# Side-chain swaps in a nanobody against a Streptomyces peptidase C39-like protein

The target is a peptidase C39-like domain-containing protein from Streptomyces, and the sequence used may represent only one domain of it.

Target sequence: MIRGMVYAPFAEYARAEHGVDAEVHRDLTVGEIVELLDGGRQVIASVHYEIRRPHRPAPGRGGHLVLLTRRTAEGLLHFHNPSGIDADTRTAELPTDRFEPFFAGRGVSLP

The site centres on a helical stretch carrying G31, E32, E35 and L36, together with a strand bearing E23 and H25 and the loop that follows it, with R26, D27 and T29. The binder is a 113-residue nanobody (VHH).

Starting nanobody: DVQLQASGGGSVQAGGSLRLSCVASQNISRINSMGWYRQVPGSQRERVALIFKDKIRIAGSVEGRFTISRDNAKNSIYLQMNNLKPEDSAVYYCRALRRSIYWGQGTQVTVSS

Predicted complex (target, then binder):
């Protein structure tokens, strides 16, 4: 579990060392995630670890990182969860209203 | 690219009012997310107010005192700040999010007791 990751230095490092135009977001809404994904960016998002069990009530927000990659044709958020225990939990597709209760509002968008 | 020009900052006594303006280089009717953020030296920028489509969010610390509005005809958003307090002193930035994040240059607000 990665808590308290310092996004600003990460974004500056990515920009300076690898030429990646990373953007830090501190108060990101799920609607804004959709805007970023539809614009072709990916988003590293802080979510609760239990998002791997998305049908259960969210115990909280944040403390874990996932990589949002795109919105599906059905409007679902597609993301990779590197802490997934198996193939079924290493990638997921969730509606925005199912994702939102686990989301801390923090992240980094990447081109 | 969206270019943003913020203005309207200045010095006021506690209890006073200021109105910040932010003019965009593009038609803001096509920008779903616009807002105001503020920053004191040594701290991260924090969201003060957001318009997302037709919905408004105001930070709890300024709820009831600050109001955000949009005027599509003038390509502008505004932050009306009433009953200002010394803790509201900061550099205020407007922000647009459309495919990417765009920041205006800041405007200083200083509230003296």
């Amino acid at each position: 579990m990665i808590r308290g990751m310092v996004y600003a230095p990460f974004a500056e490092y990515a920009r300076a060392e690898h030429g990646v135009d990373a953007e830090v977001h501190r108060d990101l809404t799920v609607g804004e995630i959709v805007e970023l994904l539809d614009g072709g960016r990916q988003v590293i998002a802080s979510v609760h670890y239990e998002i791997r069990r998305p049908h259960r009530p969210a115990p909280g927000r944040g403390g874990h990182l996932v990589l949002l990659t795109r919105r599906t044709a059905e409007g679902l958020l597609h993301f990779h969860n590197p802490s997934g225990i198996d193939a079924d939990t290493r990638t997921a597709e969730l509606p925005t209203d199912r994702f939102e209760p686990f989301f801390a509002g923090r992240g980094v968008s990447l081109p | 690219d969206v270019q943003l020009q913020a203005s309207g900052g200045g010095s006021v006594q506690a209890g006073g009012s200021l109105r910040l303006s932010c003019v965009a280089s593009q038609n803001i009717s096509r920008i779903n997310s616009m807002g105001w953020y503020r920053q004191v030296p040594g701290s991260q920028r924090e969201r003060v107010a957001l318009i997302f489509k037709d919905k408004i969010r105001i930070a709890g610390s300024v709820e009831g005192r600050f109001t955000i509005s949009r005027d599509n005809a003038k390509n502008s958003i505004y932050l009306q700040m009433n009953n200002l307090k010394p803790e509201d002193s900061a550099v205020y930035y407007c922000r647009a999010l459309r495919r990417s994040i765009y920041w205006g240059q800041g405007t200083q607000v200083t509230v003296s007791s």

All structures and binding outcomes here are computed, and none has been measured. Residues are numbered sequentially along each chain, without an antibody numbering scheme. Every swap is made in the binder, and each variant is built from and compared with the reference, the best design up to that point.

## N32Q

The N32Q variant is predicted to bind far less tightly than the reference, which here is the starting nanobody. Binder N32, in CDR1, hydrogen-bonds to target E35 and rests against it. Glutamine keeps the amide but carries it one carbon farther out, and no reliable binding arrangement emerges. The extra length may be hard to accommodate beside the helix.

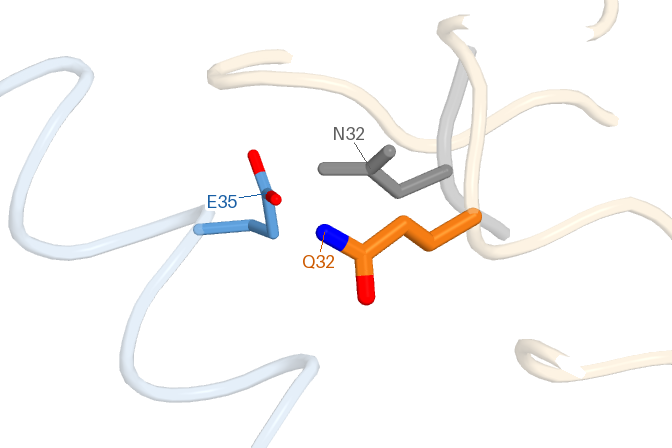
N32Q is shown near target E35, with the old side chain in gray, the new one in orange and target residues in blue. These views use one predicted model apiece and draw its polar contacts as dashes; some don't hold up in repeat predictions, and the text doesn't count them.

## S33K

S33K falls far below the reference in predicted binding. Binder S33, also in CDR1, lies against target E32 and hydrogen-bonds to it. Although lysine complements that glutamate in charge, the variant cannot be placed on the target with confidence. A long side chain probably does not fit where the small hydroxyl reaches its partner.

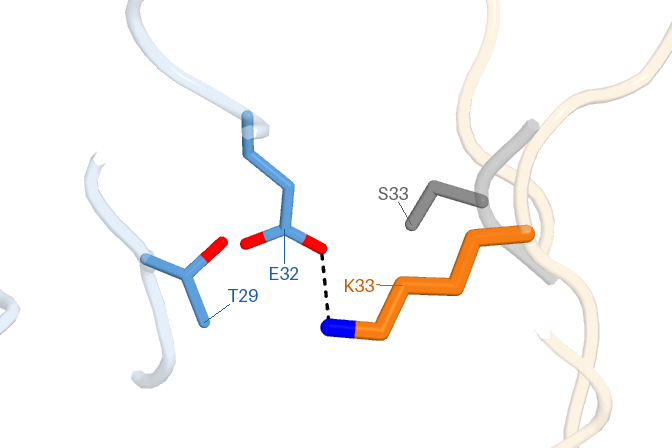
S33K is shown with target T29 and E32.

## L50I, R95Y and L97F

These swaps are expected to weaken the complex severely. In the reference, binder L50 in CDR2 only grazes target T29 and E32. In CDR3, R95 forms a salt bridge with target E32, and L97 sits against E32 and L36. The variant trades the arginine's charge for a ring, adds another ring at 97 and has no dependable modelled complex. Losing the salt bridge is a plausible cause, but the swaps are not separated.

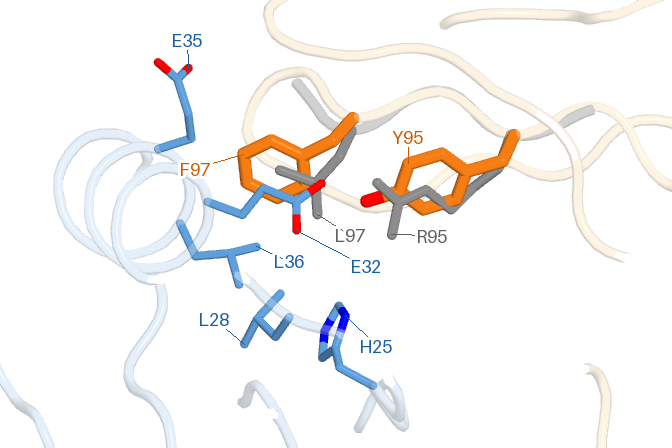
L97F and R95Y are laid onto the reference pose, near target H25, E32, E35 and L36.

## L97N, S100K and I101N

This set makes the binder stick far less tightly in the prediction, and its position on the target becomes uncertain. Within CDR3, S100 originally hydrogen-bonds to target E23, while I101 lies against E23 and H25 and bonds to E23 through its backbone. Asparagines at 97 and 101 remove nonpolar surface, and lysine greatly lengthens position 100. Any of these changes could disturb the loop.

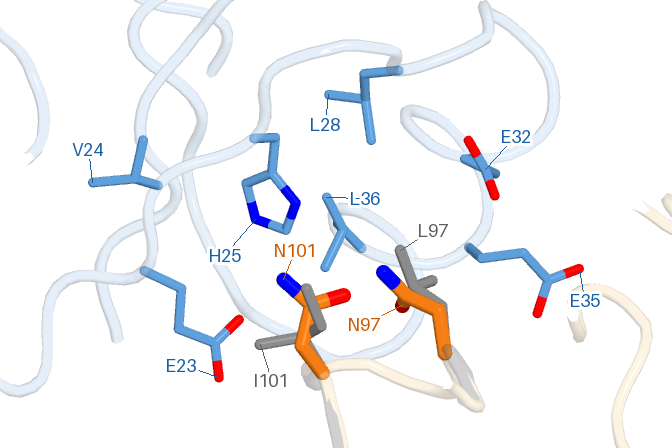
L97N and I101N are laid onto the reference pose, near target E23, H25, E32 and L36.

## S33Y, S100I and I101W

This variant is computed to bind much less strongly than the reference. The small serines that hydrogen-bond to target E32 and E23 give way to bulkier residues, and tryptophan replaces the isoleucine beside target H25. No trustworthy complex results. Crowding is a reasonable inference, though it cannot be assigned to one position.

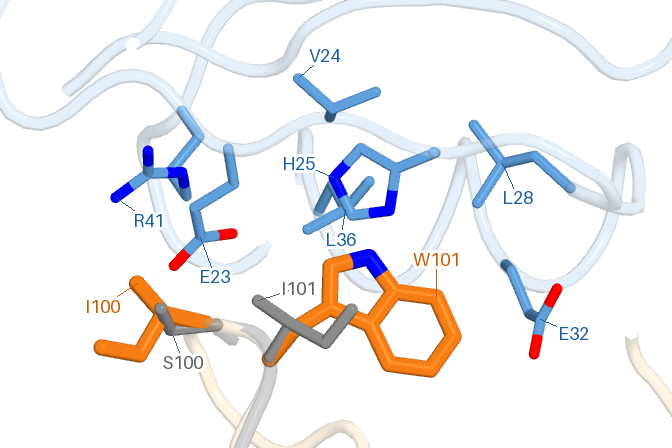
I101W and S100I are laid onto the reference pose, near target E23, H25, L36 and R41.

## L50H

L50H renders the modelled binder far less sticky toward the target, with no well-defined way of docking. The leucine makes only glancing contact with target T29 and E32, so lost contacts hardly explain the drop. A rigid, mostly uncharged ring may fit poorly here or displace neighbouring binder side chains.

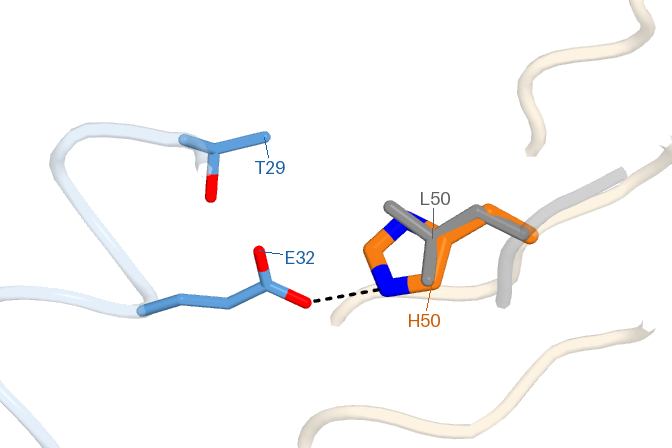
L50H is shown with target T29 and E32.

## N32Q, F52W and R57G

The predicted binding of this variant is much looser than that of the reference. In CDR2, binder F52 covers target G31, E32 and E35, and R57 leans on T29. The swaps enlarge the ring and remove the arginine side chain, and the binding geometry is left unresolved. Because N32Q alone already causes a large drop, the result says little about F52W or R57G.

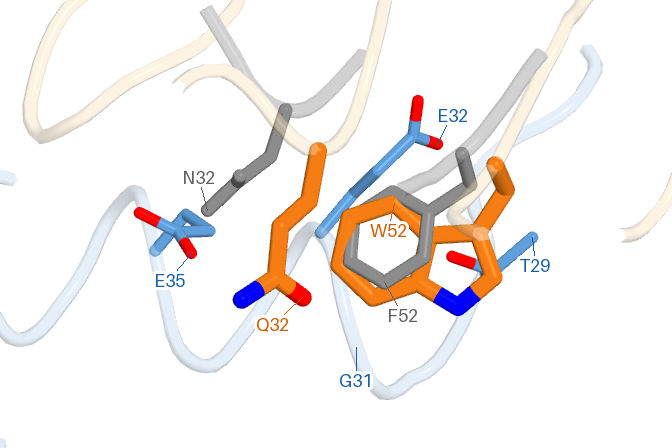
F52W and N32Q are shown with target T29, G31, E32 and E35.

## S33P, R99H and I101L

This combination underperforms the reference by a wide predicted margin and yields no credible placement. Proline removes the hydroxyl that bonds to target E32 and constrains the CDR1 backbone. Histidine shortens binder R99, which lies over target G39, and leucine moves the branch point of the side chain beside E23 and H25. The individual effects remain unknown.

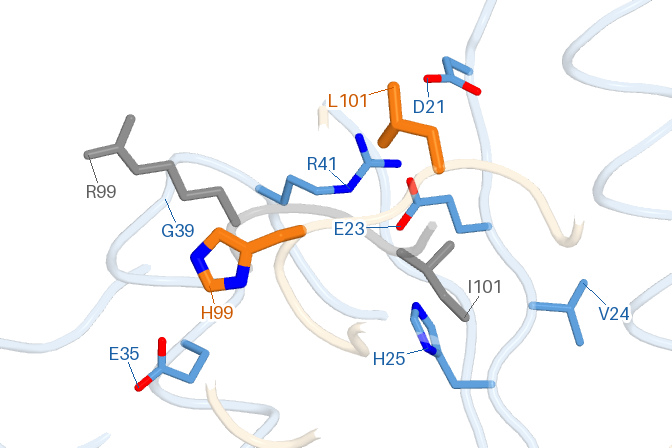
I101L and R99H are laid onto the reference pose, near target E23, H25, G39 and R41.

## F52H

F52H is expected to leave the strength of the complex about unchanged. Histidine still sits on target G31, but a hydrogen bond to E35 replaces phenylalanine's packing against E32 and E35. Binder L50 also settles against target E32. These gains and losses appear to balance, suggesting that position 52 tolerates a polar residue. The swap is not carried forward.

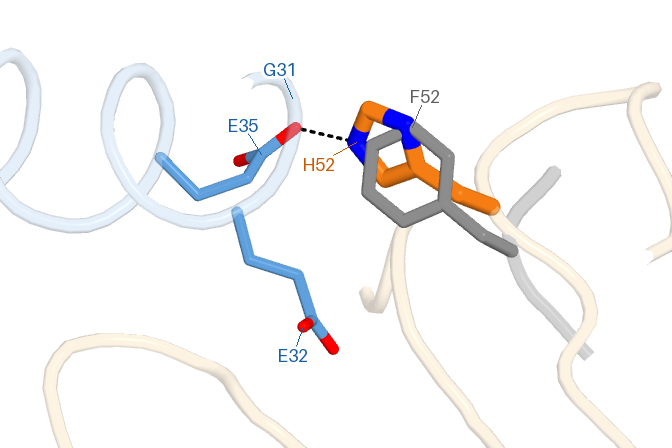
F52H is shown with target G31, E32 and E35.

## N32G, L50I and L97F

With these swaps, the binder is predicted to hold the target far less tightly, and no convincing complex forms. Glycine removes the amide that bonds to target E35, while L50I and L97F recur, this time with binder R95 intact. Keeping that arginine is therefore not enough to support this combination, though the responsible swap is not identified.

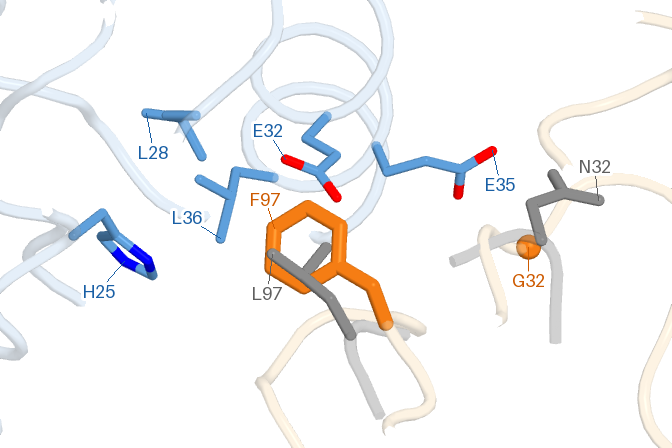
L97F and N32G are shown with target H25, L28, E32, E35 and L36.

## S100N

The S100N variant binds more strongly than the reference in the computation. Serine hydrogen-bonds to target E23, whereas asparagine bonds to target R41, whose guanidinium is a natural donor for an amide oxygen. Nearby, binder R99 gains packing against target D38 and a hydrogen bond to its backbone, and I101 reaches L36. Binder F52 loses touch with target E35.

The gain probably reflects better seating of CDR3 along the end of the helix. This variant becomes the reference.

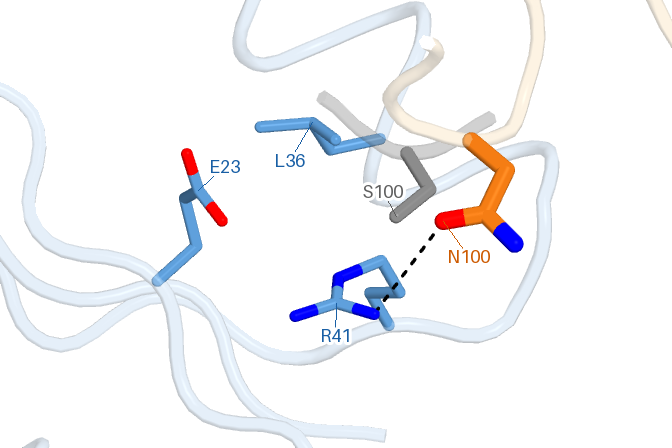
S100N is shown with target E23, L36 and R41.

## L50K, F52E and K55R

These CDR2 swaps make the modelled binder stickier toward the target. Where leucine scarcely reaches the surface, K50 forms salt bridges with target D27 and E32 and a hydrogen bond to the D27 backbone. Binder E52 gives up phenylalanine's packing on G31 and E32 to lie against T29 and hydrogen-bond to it, although its charge sits close to the like charge of target E32. Position 55 has no lasting target contact before or after.

In the framework, binder Y37 gains a hydrogen bond to target D27, and R47 exchanges its bond to the D27 backbone for a salt bridge. Binder R99 adds a bond from its backbone to target E35, while R57 slips away from T29. A flexible cation between acidic residues is an attractive explanation, but no variant isolates L50K. All three swaps enter the reference.

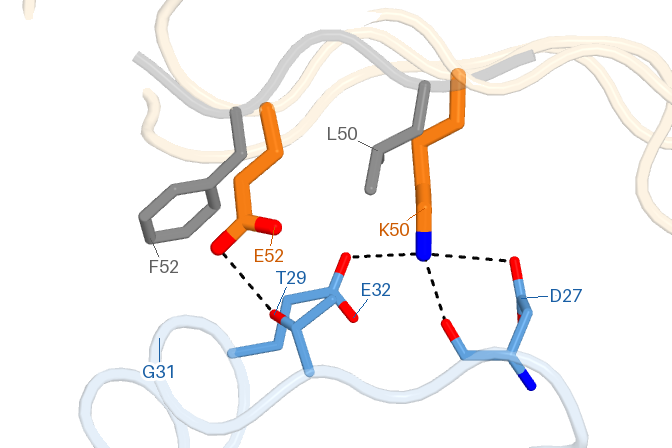
F52E and L50K are shown with target D27, T29, G31 and E32.

## L97I

L97I is predicted to bind more tightly than the reference and is carried forward. Leucine at this stage touches target E32, E35 and L36, whereas isoleucine touches only E32 and L36, so the contacts do not explain the gain. Branching closer to the backbone may steady CDR3 or fit the helix better while preserving nonpolar character.

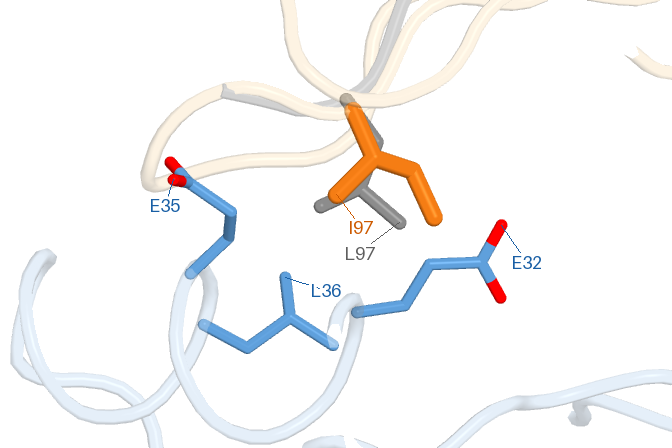
L97I is shown with target E32, E35 and L36.

## I101D

I101D trails the reference by a large margin in predicted binding, and its docking becomes unreliable. Binder I101 is by now nestled among target E23, H25, L36 and R41. Aspartate could in principle pair with R41, but it removes hydrophobic surface and brings negative charge toward E23. The likely lesson is that this recess needs nonpolar filling despite its charged rim.

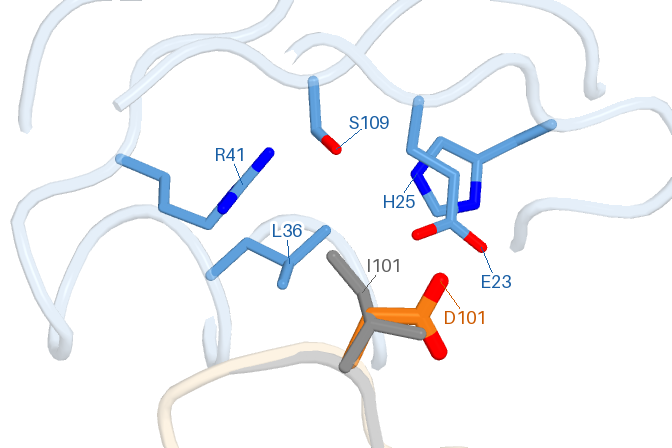
I101D is laid onto the reference pose, near target E23, H25, L36, R41 and S109.

## N32I, S33N and N100G

These swaps are expected to weaken the complex greatly, although it can still be modelled. Binder N32, which in this reference only packs against target E35, becomes an isoleucine with no persistent contact. N33 still touches target E32 but lacks serine's hydrogen bond. G100 exchanges the bond to target R41 for a backbone-to-backbone bond with E35.

Elsewhere, binder I97 picks up target E35 and E52 is no longer close to the like charge of E32, while Y37 loses its packing on D27 and R99 leaves G39. The lost side-chain hydrogen bonds may outweigh the gains, but no single swap can be blamed.

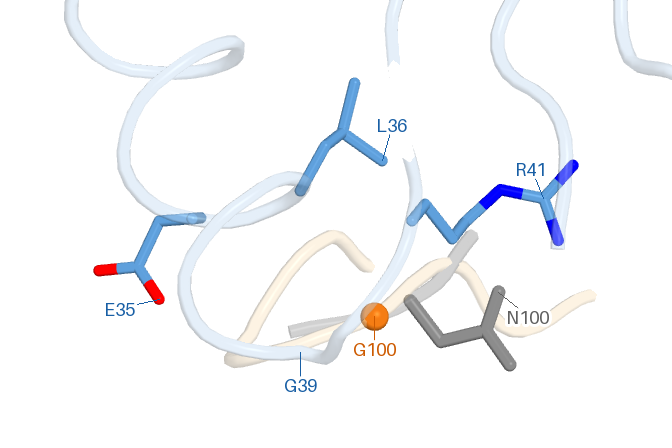
N100G is shown with target E35, L36, G39 and R41.

## R57H

R57H leaves the binder sticking about as before in the prediction. Arginine and histidine both merely brush target T29, consistent with a peripheral position. Binder E52 now packs against target E32 without the close approach of like charges, yet this brings no clear benefit. The swap is not retained.

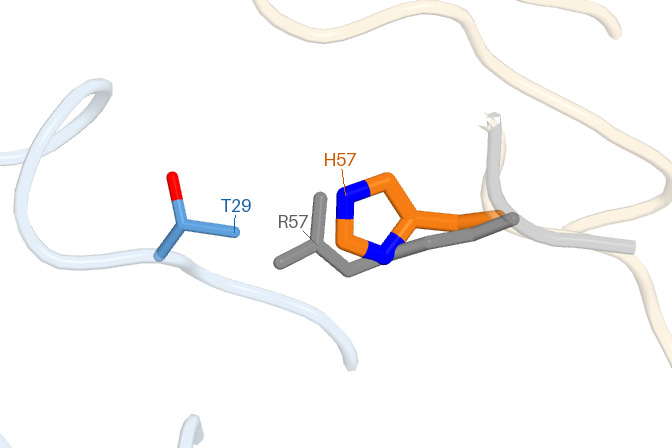
R57H is shown with target T29.

## The resulting design

The best design carries L50K, F52E, K55R, L97I and S100N. It is predicted to bind far more strongly than the starting nanobody, with a confidently modelled interface.

Final nanobody: DVQLQASGGGSVQAGGSLRLSCVASQNISRINSMGWYRQVPGSQRERVAKIEKDRIRIAGSVEGRFTISRDNAKNSIYLQMNNLKPEDSAVYYCRAIRRNIYWGQGTQVTVSS

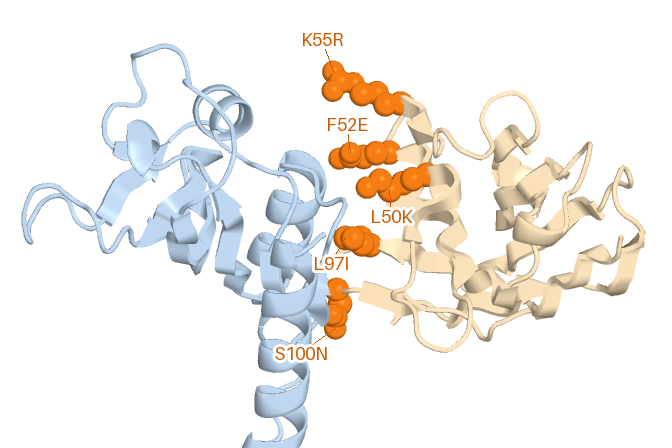
The whole final complex is shown with the target in pale blue, the binder in pale orange and side chains that differ from the start as orange spheres.

## What the predictions favor

The predictions favor positive charge and hydrogen-bond donors around target D27 and E32. Binder K50 bridges these residues, R47 and Y37 engage D27, and R95 and the small S33 engage E32. They also favor aliphatic packing near target L36, with isoleucines at binder 97 and 101, and an asparagine at 100 that reaches target R41.

Around this core, binder N32 rests on target E35, R99 follows the helix end, and framework Q44 and W103 hydrogen-bond to target R26 and E23, respectively. Position 52 accepts polar side chains, and 57 tolerates histidine.

The clearest swaps to avoid, each causing a large predicted loss on its own, are glutamine at 32, lysine at 33, histidine at 50 and aspartate at 101. Aromatic rings at 95, 97 and 101 are suspect, but appear only in combinations. On this acidic surface, added positive charge seems useful only where the side chain has room to reach its partner.